The target is methenyltetrahydrofolate cyclohydrolase from Alistipes sp.

Target sequence: MPKSTDAEKVLRTEAIQAATQYATEVPLRTMRVAYSAFDLLEAMAKDGNPNSLSDAGVGALAIRSAVYGAYMNVLINSADLKDLILAGNLTAEAQAIFEKTKEREISITDSIFKILKSRR

Starting binder, a nanobody numbered sequentially along its chain: QVQLVESGGGSVQAGGSLRLSCAASGNTFRDYVFGWFRQGPGKEREGVASINARYGTTYYTDSVKGRFTISQDNAKNTIYLQMNSLKPEDTAMYFCAGINIRGIDDSGGKEPDYWGRGTQVTVSS

A model of the two together, with the target as the first chain:
């Protein structure tokens, strides 16, 4: 007769849920870290010579790409979480970062193009 | 890899309390879900409680809910099981077990990856 298999399956199921939460939080941390770099890029756009302006613009686009890719991974992994409150909290934070990233990237690149178009 | 060593077992009278410890040696303590299992005389091994070391989430089997508390000390890499209001039916060999959450999927084995050697708890009437 089987022994202890049901209790061990419960522990393994809990371990899989823990792994899923970790797999959701890793890309969320990527979003936070990538997003934090906008402060540096904004400073480069304000104080930089022409080379710094193009670097700031490329950097802003790279941040947006990294945040968007990580956001997709948050959505993919959070869908497997059984704790719906946890999943909602993780996706709400990710969505907020996603929306702010879009706004800040456009703000930076618009300001850079304004500067570049004003040169003769 | 983790090595698990239980301690704190002993004999108590019904209604008494004991605290079990599970010292986890090795790095990456927070990468594990730890569980306490027990096996009474002539009985199947059963799960008692579990804790997710990274996030602190706990689970308890119904027979111990309200009486037992699982907790952790991250600085000491140690898992505790506080057992209150002990009953003779809690008499068992108690085992600490662990599953590493990194890389786990449903295709894994049925058993936890790591086990301690156990500590005896005896509750007399």
């Amino acid at each position: 007769m089987p022994k202890s298999t049901d209790a061990e399956k419960v522990l393994r199921t809990e371990a899989i849920q823990a792994a899923t939460q970790y797999a959701t939080e890793v890309p969320l941390r990527t979003m936070r870290v990538a997003y934090s770099a906008f402060d540096l890029l904004e400073a480069m756009a304000k104080d930089g010579n022409p080379n710094s302006l193009s670097d700031a613009g490329v950097g802003a686009l790279a941040i947006r790409s990294a945040v968007y890719g990580a956001y997709m991974n948050v959505l993919i992994n959070s869908a497997d979480l059984k704790d719906l409150i946890l999943a909602g909290n993780l996706t709400a934070e990710a969505q907020a970062i996603f929306e702010k990233t879009k706004e800040r990237e456009i703000s930076i690149t618009d300001s850079i193009f304004k500067i570049l178009k004003s040169r003769r | 890899q983790v090595q698990l060593v239980e301690s704190g077992g002993g004999s108590v009278q019904a209604g008494g309390s004991l605290r079990l410890s599970c010292a986890a040696s090795g790095n990456t303590f927070r990468d594990y879900v730890f569980g306490w299992f027990r096996q009474g005389p002539g009985k199947e091994r059963e799960g008692v409680a579990s804790i997710n070391a990274r996030y602190g989430t706990t689970y308890y089997t119904d027979s111990v809910k309200g009486r037992f508390t699982i907790s952790q000390d991250n600085a000491k890499n140690t898992i505790y099981l506080q057992m209150n209001s002990l009953k003779p039916e809690d008499t068992a060999m108690y085992f600490c077990a662990g599953i590493n959450i990194r890389g786990i999927d449903d295709s894994g084995g049925k058993e936890p990856d790591y086990w301690g050697r156990g500590t005896q708890v005896t509750v007399s009437s």

All structures and binding outcomes described here are computed predictions, not measurements.

Does the binder's Ile104→Val mutant still hold onto the target as well as the starting design? Yes, and it is predicted to hold even better. In CDR3, isoleucine rests against the target's Arg12, Ala15 and Ile16. Valine, one carbon smaller, keeps the nonpolar Ala15 and Ile16 and lets go of Arg12. Nearby, the binder's Lys110 meets target Lys9, and its Glu111 no longer sits close to target Glu8, so relief of charge repulsion may contribute. Val104 is carried forward.

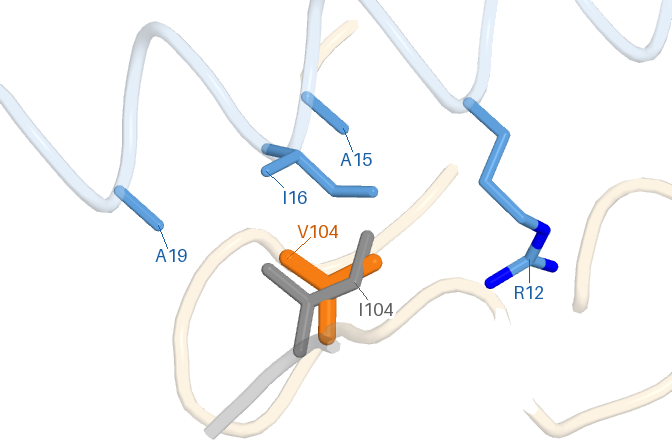
Ile104→Val, with the old side chain in gray, the new one in orange, and target Arg12, Ala15, Ile16 and Ala19 in blue. Here and below, any dashes link polar atoms that lie close in one sampled model; the text follows the consensus of the predictions, so the two can differ.

Does the Tyr55→Trp/Ile99→Leu mutant bind less or more avidly than the best design so far? Far less avidly, the prediction says. The binder's Tyr55, in CDR2, lies against target Gln21 and Glu25, hydrogen bonding to Glu25 and the backbone of Tyr22. Its Ile99, in CDR3, touches target Leu11, Arg12 and Ala15. The mutant cannot be placed reliably on the target. A larger ring or a relocated branch could spoil the fit, but their effects cannot be separated.

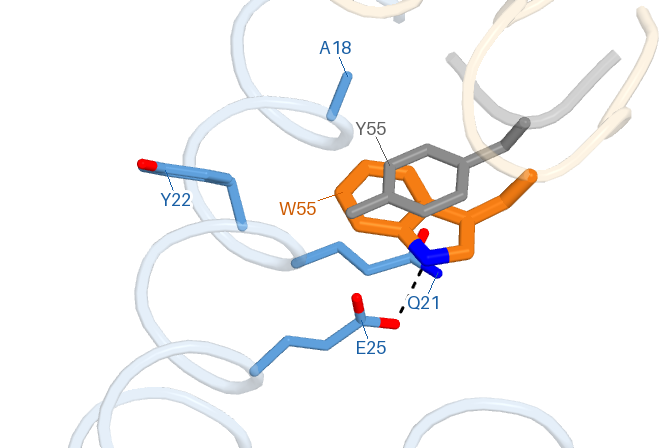
Tyr55→Trp with target Ala18, Gln21, Tyr22 and Glu25.

In which direction does Val33→Phe/Tyr55→Trp push binding? Steeply downward, as modelled. The binder's Val33, in CDR1, sits against Leu11, Glu14 and Ala15 of the target helix, where a phenyl ring may lack room. No dependable complex emerges to show this, and tryptophan at 55, shared with the previous mutant, could equally be responsible.

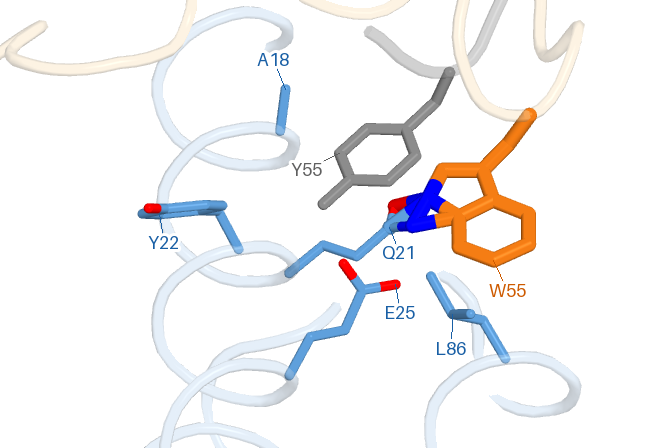
Tyr55→Trp with target Ala18, Gln21, Tyr22, Glu25 and Leu86.

Should Asp113→Ala go into an affinity-maturation round? It is optional, since predicted binding is about the same. This CDR3 aspartate forms a salt bridge with target Arg12, whereas alanine touches target Glu8. The binder shifts, its Phe37 and Arg45 part from Glu8, and its Tyr55 loses the bond to the target backbone. These interactions appear dispensable, but the edit is not kept.

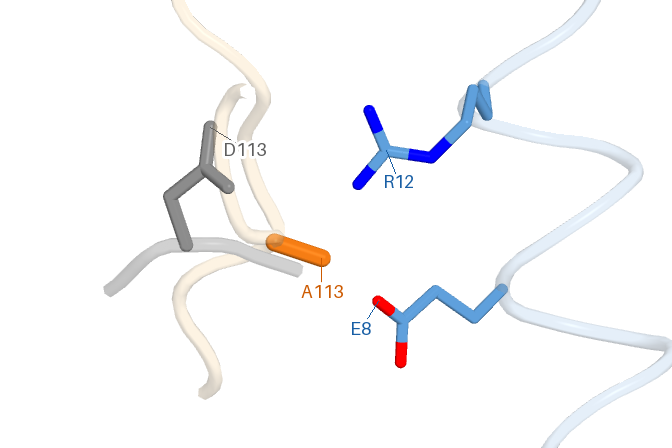
Asp113→Ala with target Glu8 and Arg12.

Does Gly35→Leu/Tyr55→Arg hurt binding? Yes, it is predicted to hurt badly. The binder's Gly35, in CDR1, only grazes target Leu11, and leucine adds bulk where there was no side chain. Arginine replaces the ring lying against target Gln21 and Glu25 with a flexible, charged chain. Either could be harmful, and the mutant's placement is too uncertain to tell which.

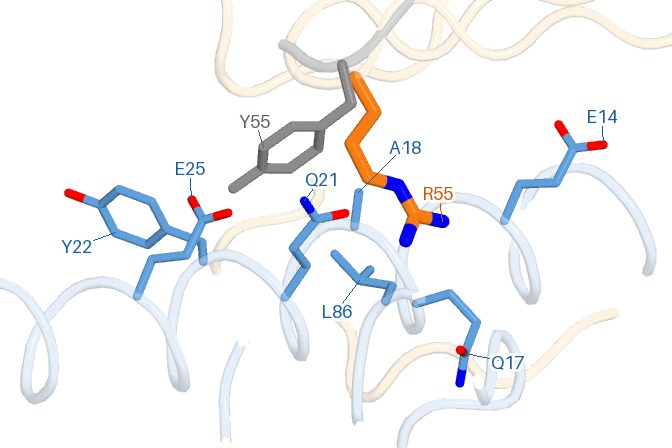
Tyr55→Arg, laid onto the earlier design's pose, with target residues including Gln21, Tyr22 and Glu25.

Is binding lower or higher after Arg102→Pro? Computed binding is much lower. The CDR3 arginine hydrogen bonds to target Tyr22, while the proline mutant finds no convincing position on the target. Proline cannot supply that bond and also restricts the backbone, so it may distort the loop as well.

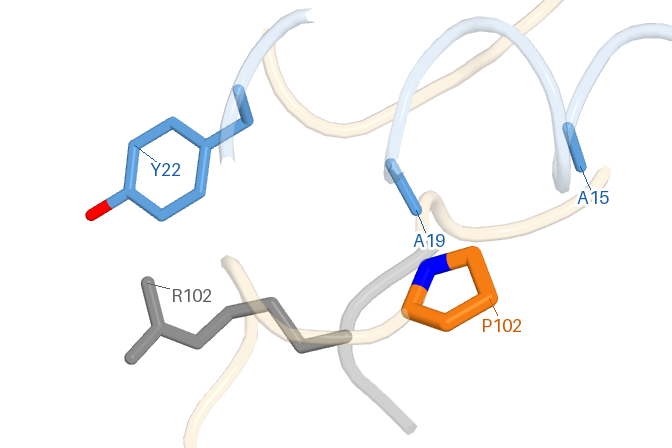
Arg102→Pro with target Ala15, Ala19 and Tyr22.

Does the Tyr55→Ile mutant hold on as well as the best design so far? No, its predicted hold is far weaker, with no reliable bound arrangement. Here binder position 55 changes alone. Isoleucine is hydrophobic but has neither tyrosine's flat ring nor its hydroxyl, which suggests that greasiness is not enough for the target surface around Gln21, Tyr22 and Glu25.

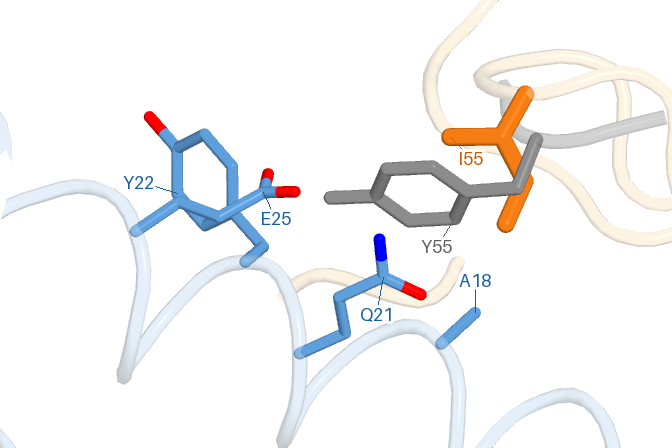
Tyr55→Ile with target Ala18, Gln21, Tyr22 and Glu25.

Would you expect the Glu111→Asp mutant to bind less or more avidly? Less avidly, according to the prediction. This CDR3 glutamate hydrogen bonds to target Arg12 through its backbone, which aspartate could do in principle. The mutant's position is uncertain, and the contacts do not explain the loss.

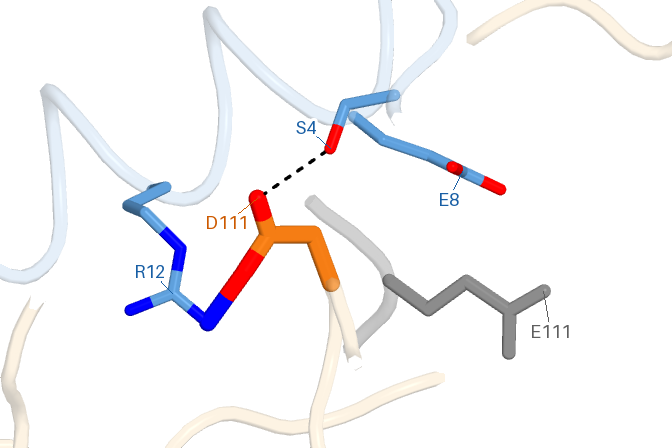
Glu111→Asp with target Ser4, Glu8 and Arg12.

Which way does Tyr55→Phe/Ile101→Phe move binding? Hardly at all, as computed. Phe55 gives up tyrosine's hydrogen bonds but lies against target Gln21, Tyr22 and Glu25. In CDR3, Phe101 keeps isoleucine's contacts with target Ala15, Ala18 and Ala19 and also reaches Tyr22. Set beside Tyr55→Ile, this suggests that the ring at 55 matters more than the hydroxyl, although Phe101 could be masking a loss. Neither edit is kept.

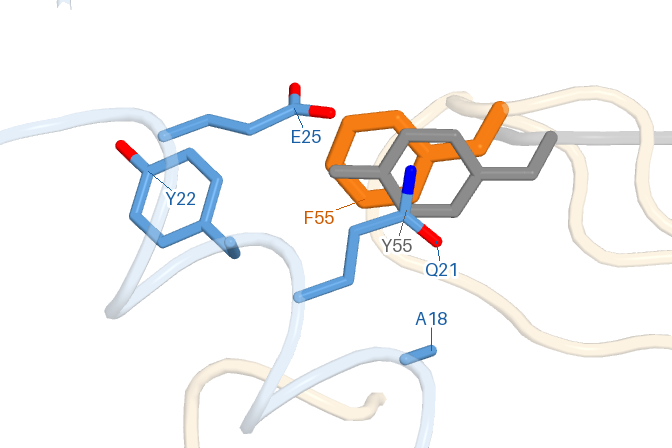
Tyr55→Phe with target Ala18, Gln21, Tyr22 and Glu25.

Does Ile99→Thr belong in an affinity-maturation round? No, it severely undermines predicted binding. The binder's isoleucine nestles against target Leu11, Arg12 and Ala15, while the mutant has no trustworthy fit. Threonine branches similarly but is smaller and polar, so it probably covers this patch poorly and brings a hydroxyl into largely nonpolar surroundings.

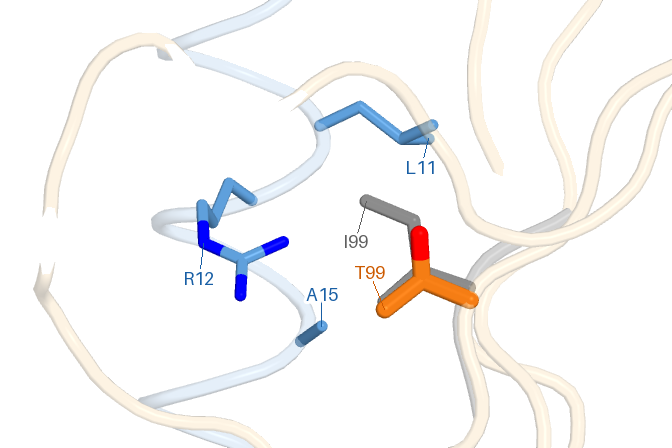
Ile99→Thr with target Leu11, Arg12 and Ala15.

Does Asn52→Asp/Asp106→Glu harm binding? Yes, greatly, in the model. The binder's Asn52, in CDR2, just brushes target Ala18, and its Asp106, in CDR3, skims target Arg12 and Ile16. Such light contacts explain little, and the mutant has no clear placement. A new negative charge at 52 might repel target Glu14, but neither edit is tested alone.

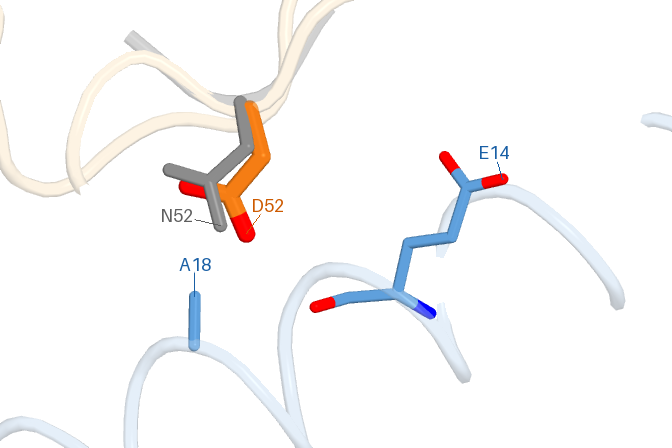
Asn52→Asp, laid onto the earlier design's pose, with target Glu14 and Ala18.

Is binding lower or higher with Val104→Trp/Lys110→Arg? It is predicted to be far lower. The binder's Val104 fits against target Ala15 and Ile16, while its Lys110, also in CDR3, touches target Thr5 and the similarly charged Lys9. No credible complex is found for the mutant. Tryptophan may be too large where valine outdid isoleucine, though the arginine could also contribute.

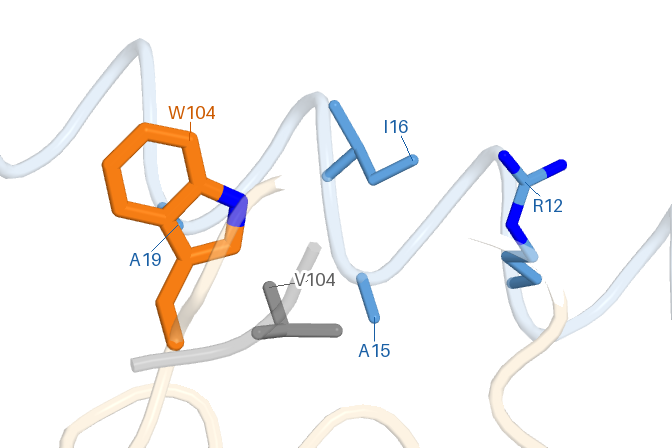
Val104→Trp with target Arg12, Ala15, Ile16 and Ala19.

Does the Asn52→Arg/Asp105→Leu mutant grip the target as well as the best design so far? Yes, and its predicted grip is better. Where asparagine hardly reached target Ala18, Arg52 forms a salt bridge with Glu14, lies along Gln17 and Ala18, and hydrogen bonds to Gln21. In CDR3, position 105 trades a backbone hydrogen bond with target Arg12 for leucine's nonpolar contact with Ala19. The binder shifts, with its Val33 leaving target Leu11 and its Phe37 and Arg45 leaving target Glu8. Either edit may account for the gain, and both are carried forward.

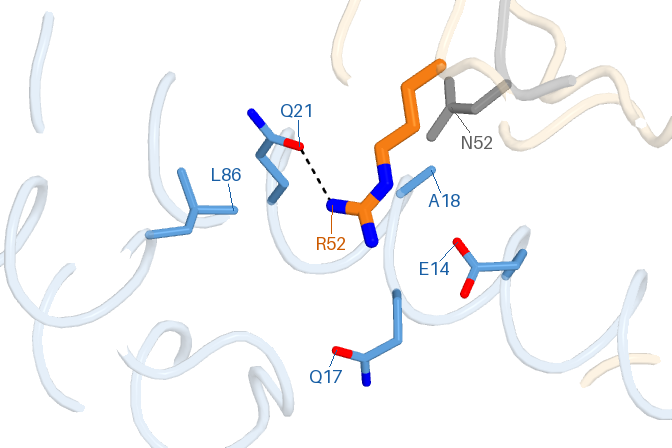
Asn52→Arg with target Glu14, Gln17, Ala18, Gln21 and Leu86.

Does the Tyr55→Lys/Ile101→Thr mutant bind less or more avidly than this new best design? Far less avidly, by prediction, and where it would sit is unclear. The binder loses both the ring against target Gln21 and Glu25 and the hydrophobic side chain over target Ala15, Ala18 and Ala19. Alanine side chains offer threonine's hydroxyl no partner, so either edit could plausibly be costly.

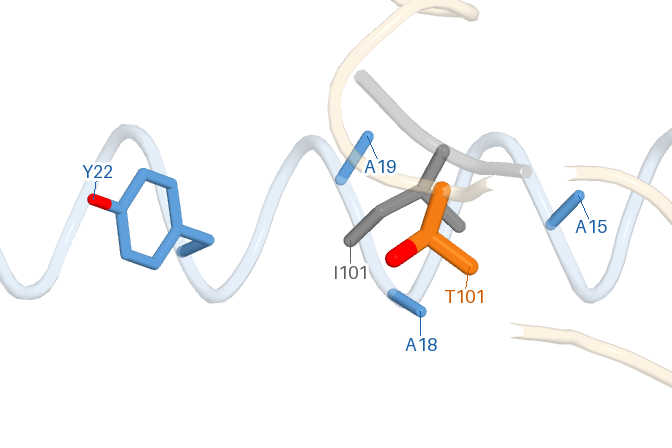
Ile101→Thr with target Ala15, Ala18, Ala19 and Tyr22.

In which direction does Arg30→Ser push binding? Nowhere much, as predicted binding stays about level. Neither residue at this CDR1 position makes lasting contact with the target, which probably explains why size and charge can change so freely. The edit is not kept.

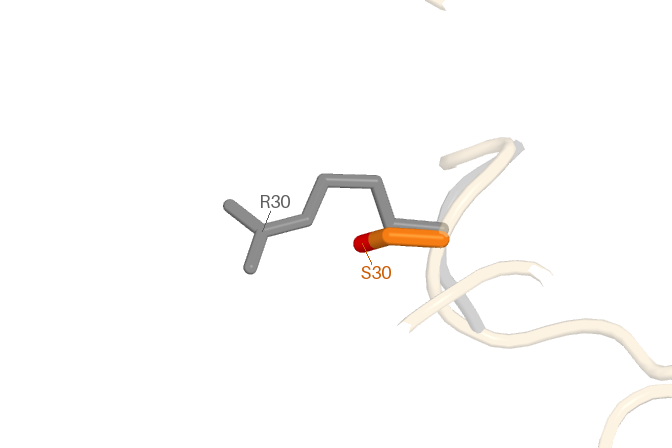
Arg30→Ser, with no target residue close enough to be drawn.

Should Thr57→Asn go into an affinity-maturation round? Yes, it gives predicted binding a large boost. This CDR2 threonine scarcely reaches target Gln21, whereas asparagine hydrogen bonds to it, likely because its polar group extends farther. The binder's Tyr59 also gains contact with target Glu14, and its Val104 with target Ala15 and Ala19. Its Tyr55 loses the hydrogen bond to target Glu25, again suggesting that this bond is expendable. Asn57 is carried forward.

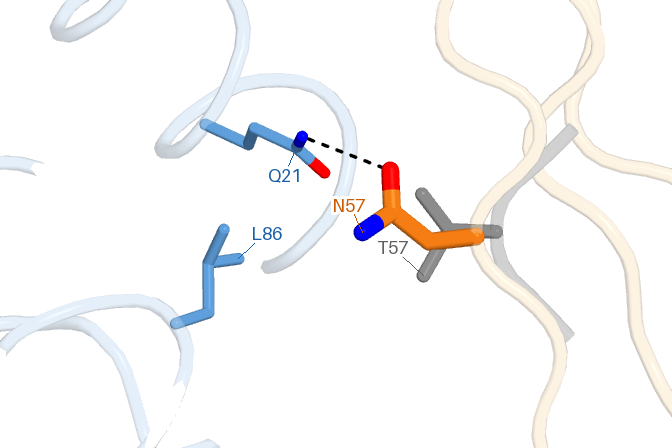
Thr57→Asn with target Gln21 and Leu86.

Does Arg52→Lys hurt binding? Yes, modelled binding falls sharply. Lysine still touches target Ala18 but loses arginine's salt bridge to Glu14, contact with Gln17 and hydrogen bond to Gln21. The binder's Asn57 also releases Gln21, and bonds regained by its Arg45 and Tyr55 do not compensate. Positive charge alone seems insufficient: arginine's broad guanidinium group can link partners that lysine's single amine probably cannot span.

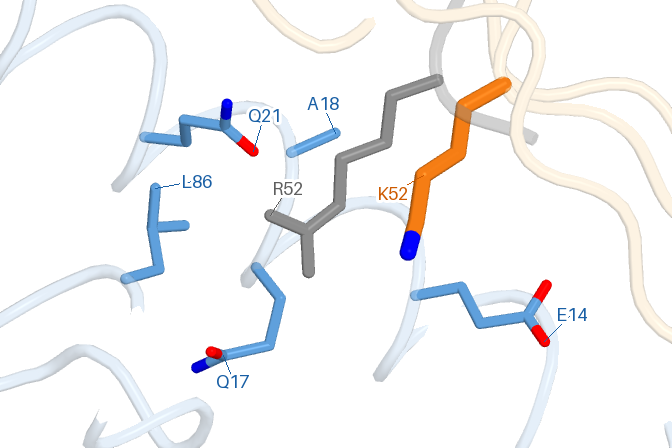
Arg52→Lys with target Glu14, Gln17, Ala18, Gln21 and Leu86.

Is binding lower or higher after Arg54→Gly? Much lower, in the prediction. This CDR2 arginine leans on target Tyr22, while glycine makes no consistent contact. The binder's Arg102 and Leu105 gain interactions with Tyr22, but its Arg52 loses target Glu14 and Gln17, and its Tyr55 loses target Gln21. Glycine's flexibility may loosen CDR2, spreading the damage to its neighbors.

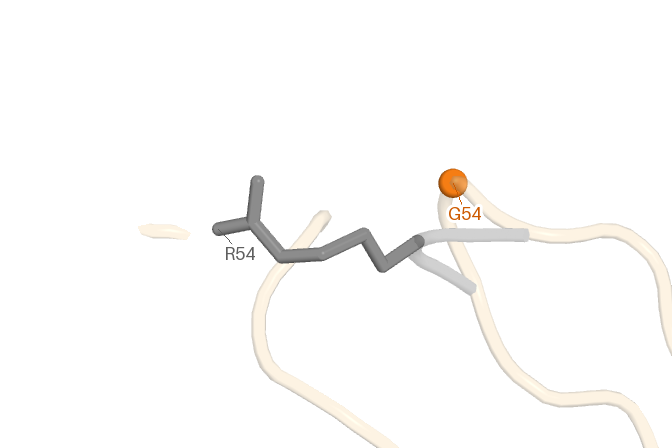
Arg54→Gly, with the old binder laid onto the new pose and no target residue close enough to be drawn.

The best design overall carries Asn52→Arg/Thr57→Asn/Ile104→Val/Asp105→Leu. It is predicted to bind far better than the start, with a confidently modelled interface.

Final sequence: QVQLVESGGGSVQAGGSLRLSCAASGNTFRDYVFGWFRQGPGKEREGVASIRARYGNTYYTDSVKGRFTISQDNAKNTIYLQMNSLKPEDTAMYFCAGINIRGVLDSGGKEPDYWGRGTQVTVSS

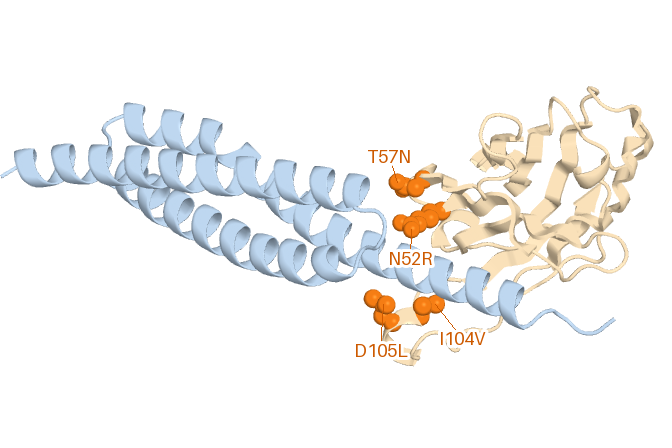
The whole final complex, with the target in pale blue, the binder in pale orange, and side chains that differ from the start as orange spheres.

The predictions favor a binder that covers the nonpolar face of the target helix, formed by Leu11, Ala15, Ile16, Ala18 and Ala19, with hydrophobic CDR3 side chains. That means isoleucine at 99, isoleucine or perhaps phenylalanine at 101, a compact valine at 104 and possibly leucine at 105. The binder's framework residues Phe37 and Trp115 add cover over target Leu11.

Along the target's more polar Glu14, Gln17 and Gln21, they favor CDR2 side chains with the reach to form bonds: arginine at 52 and asparagine at 57. Around target Tyr22, they favor a tyrosine-sized ring at binder position 55, supported by arginines at 54 and 102.

They argue against removing that ring, putting polar threonine at 99, or introducing glycine at 54 or proline at 102. Extra bulk at binder positions 33, 35, 55 and 104 is suspect too, though it is only tested alongside other edits. Even swaps that keep the charge, lysine at 52 and aspartate at 111, weaken predicted binding, so a side chain's shape and length deserve as much attention as its charge.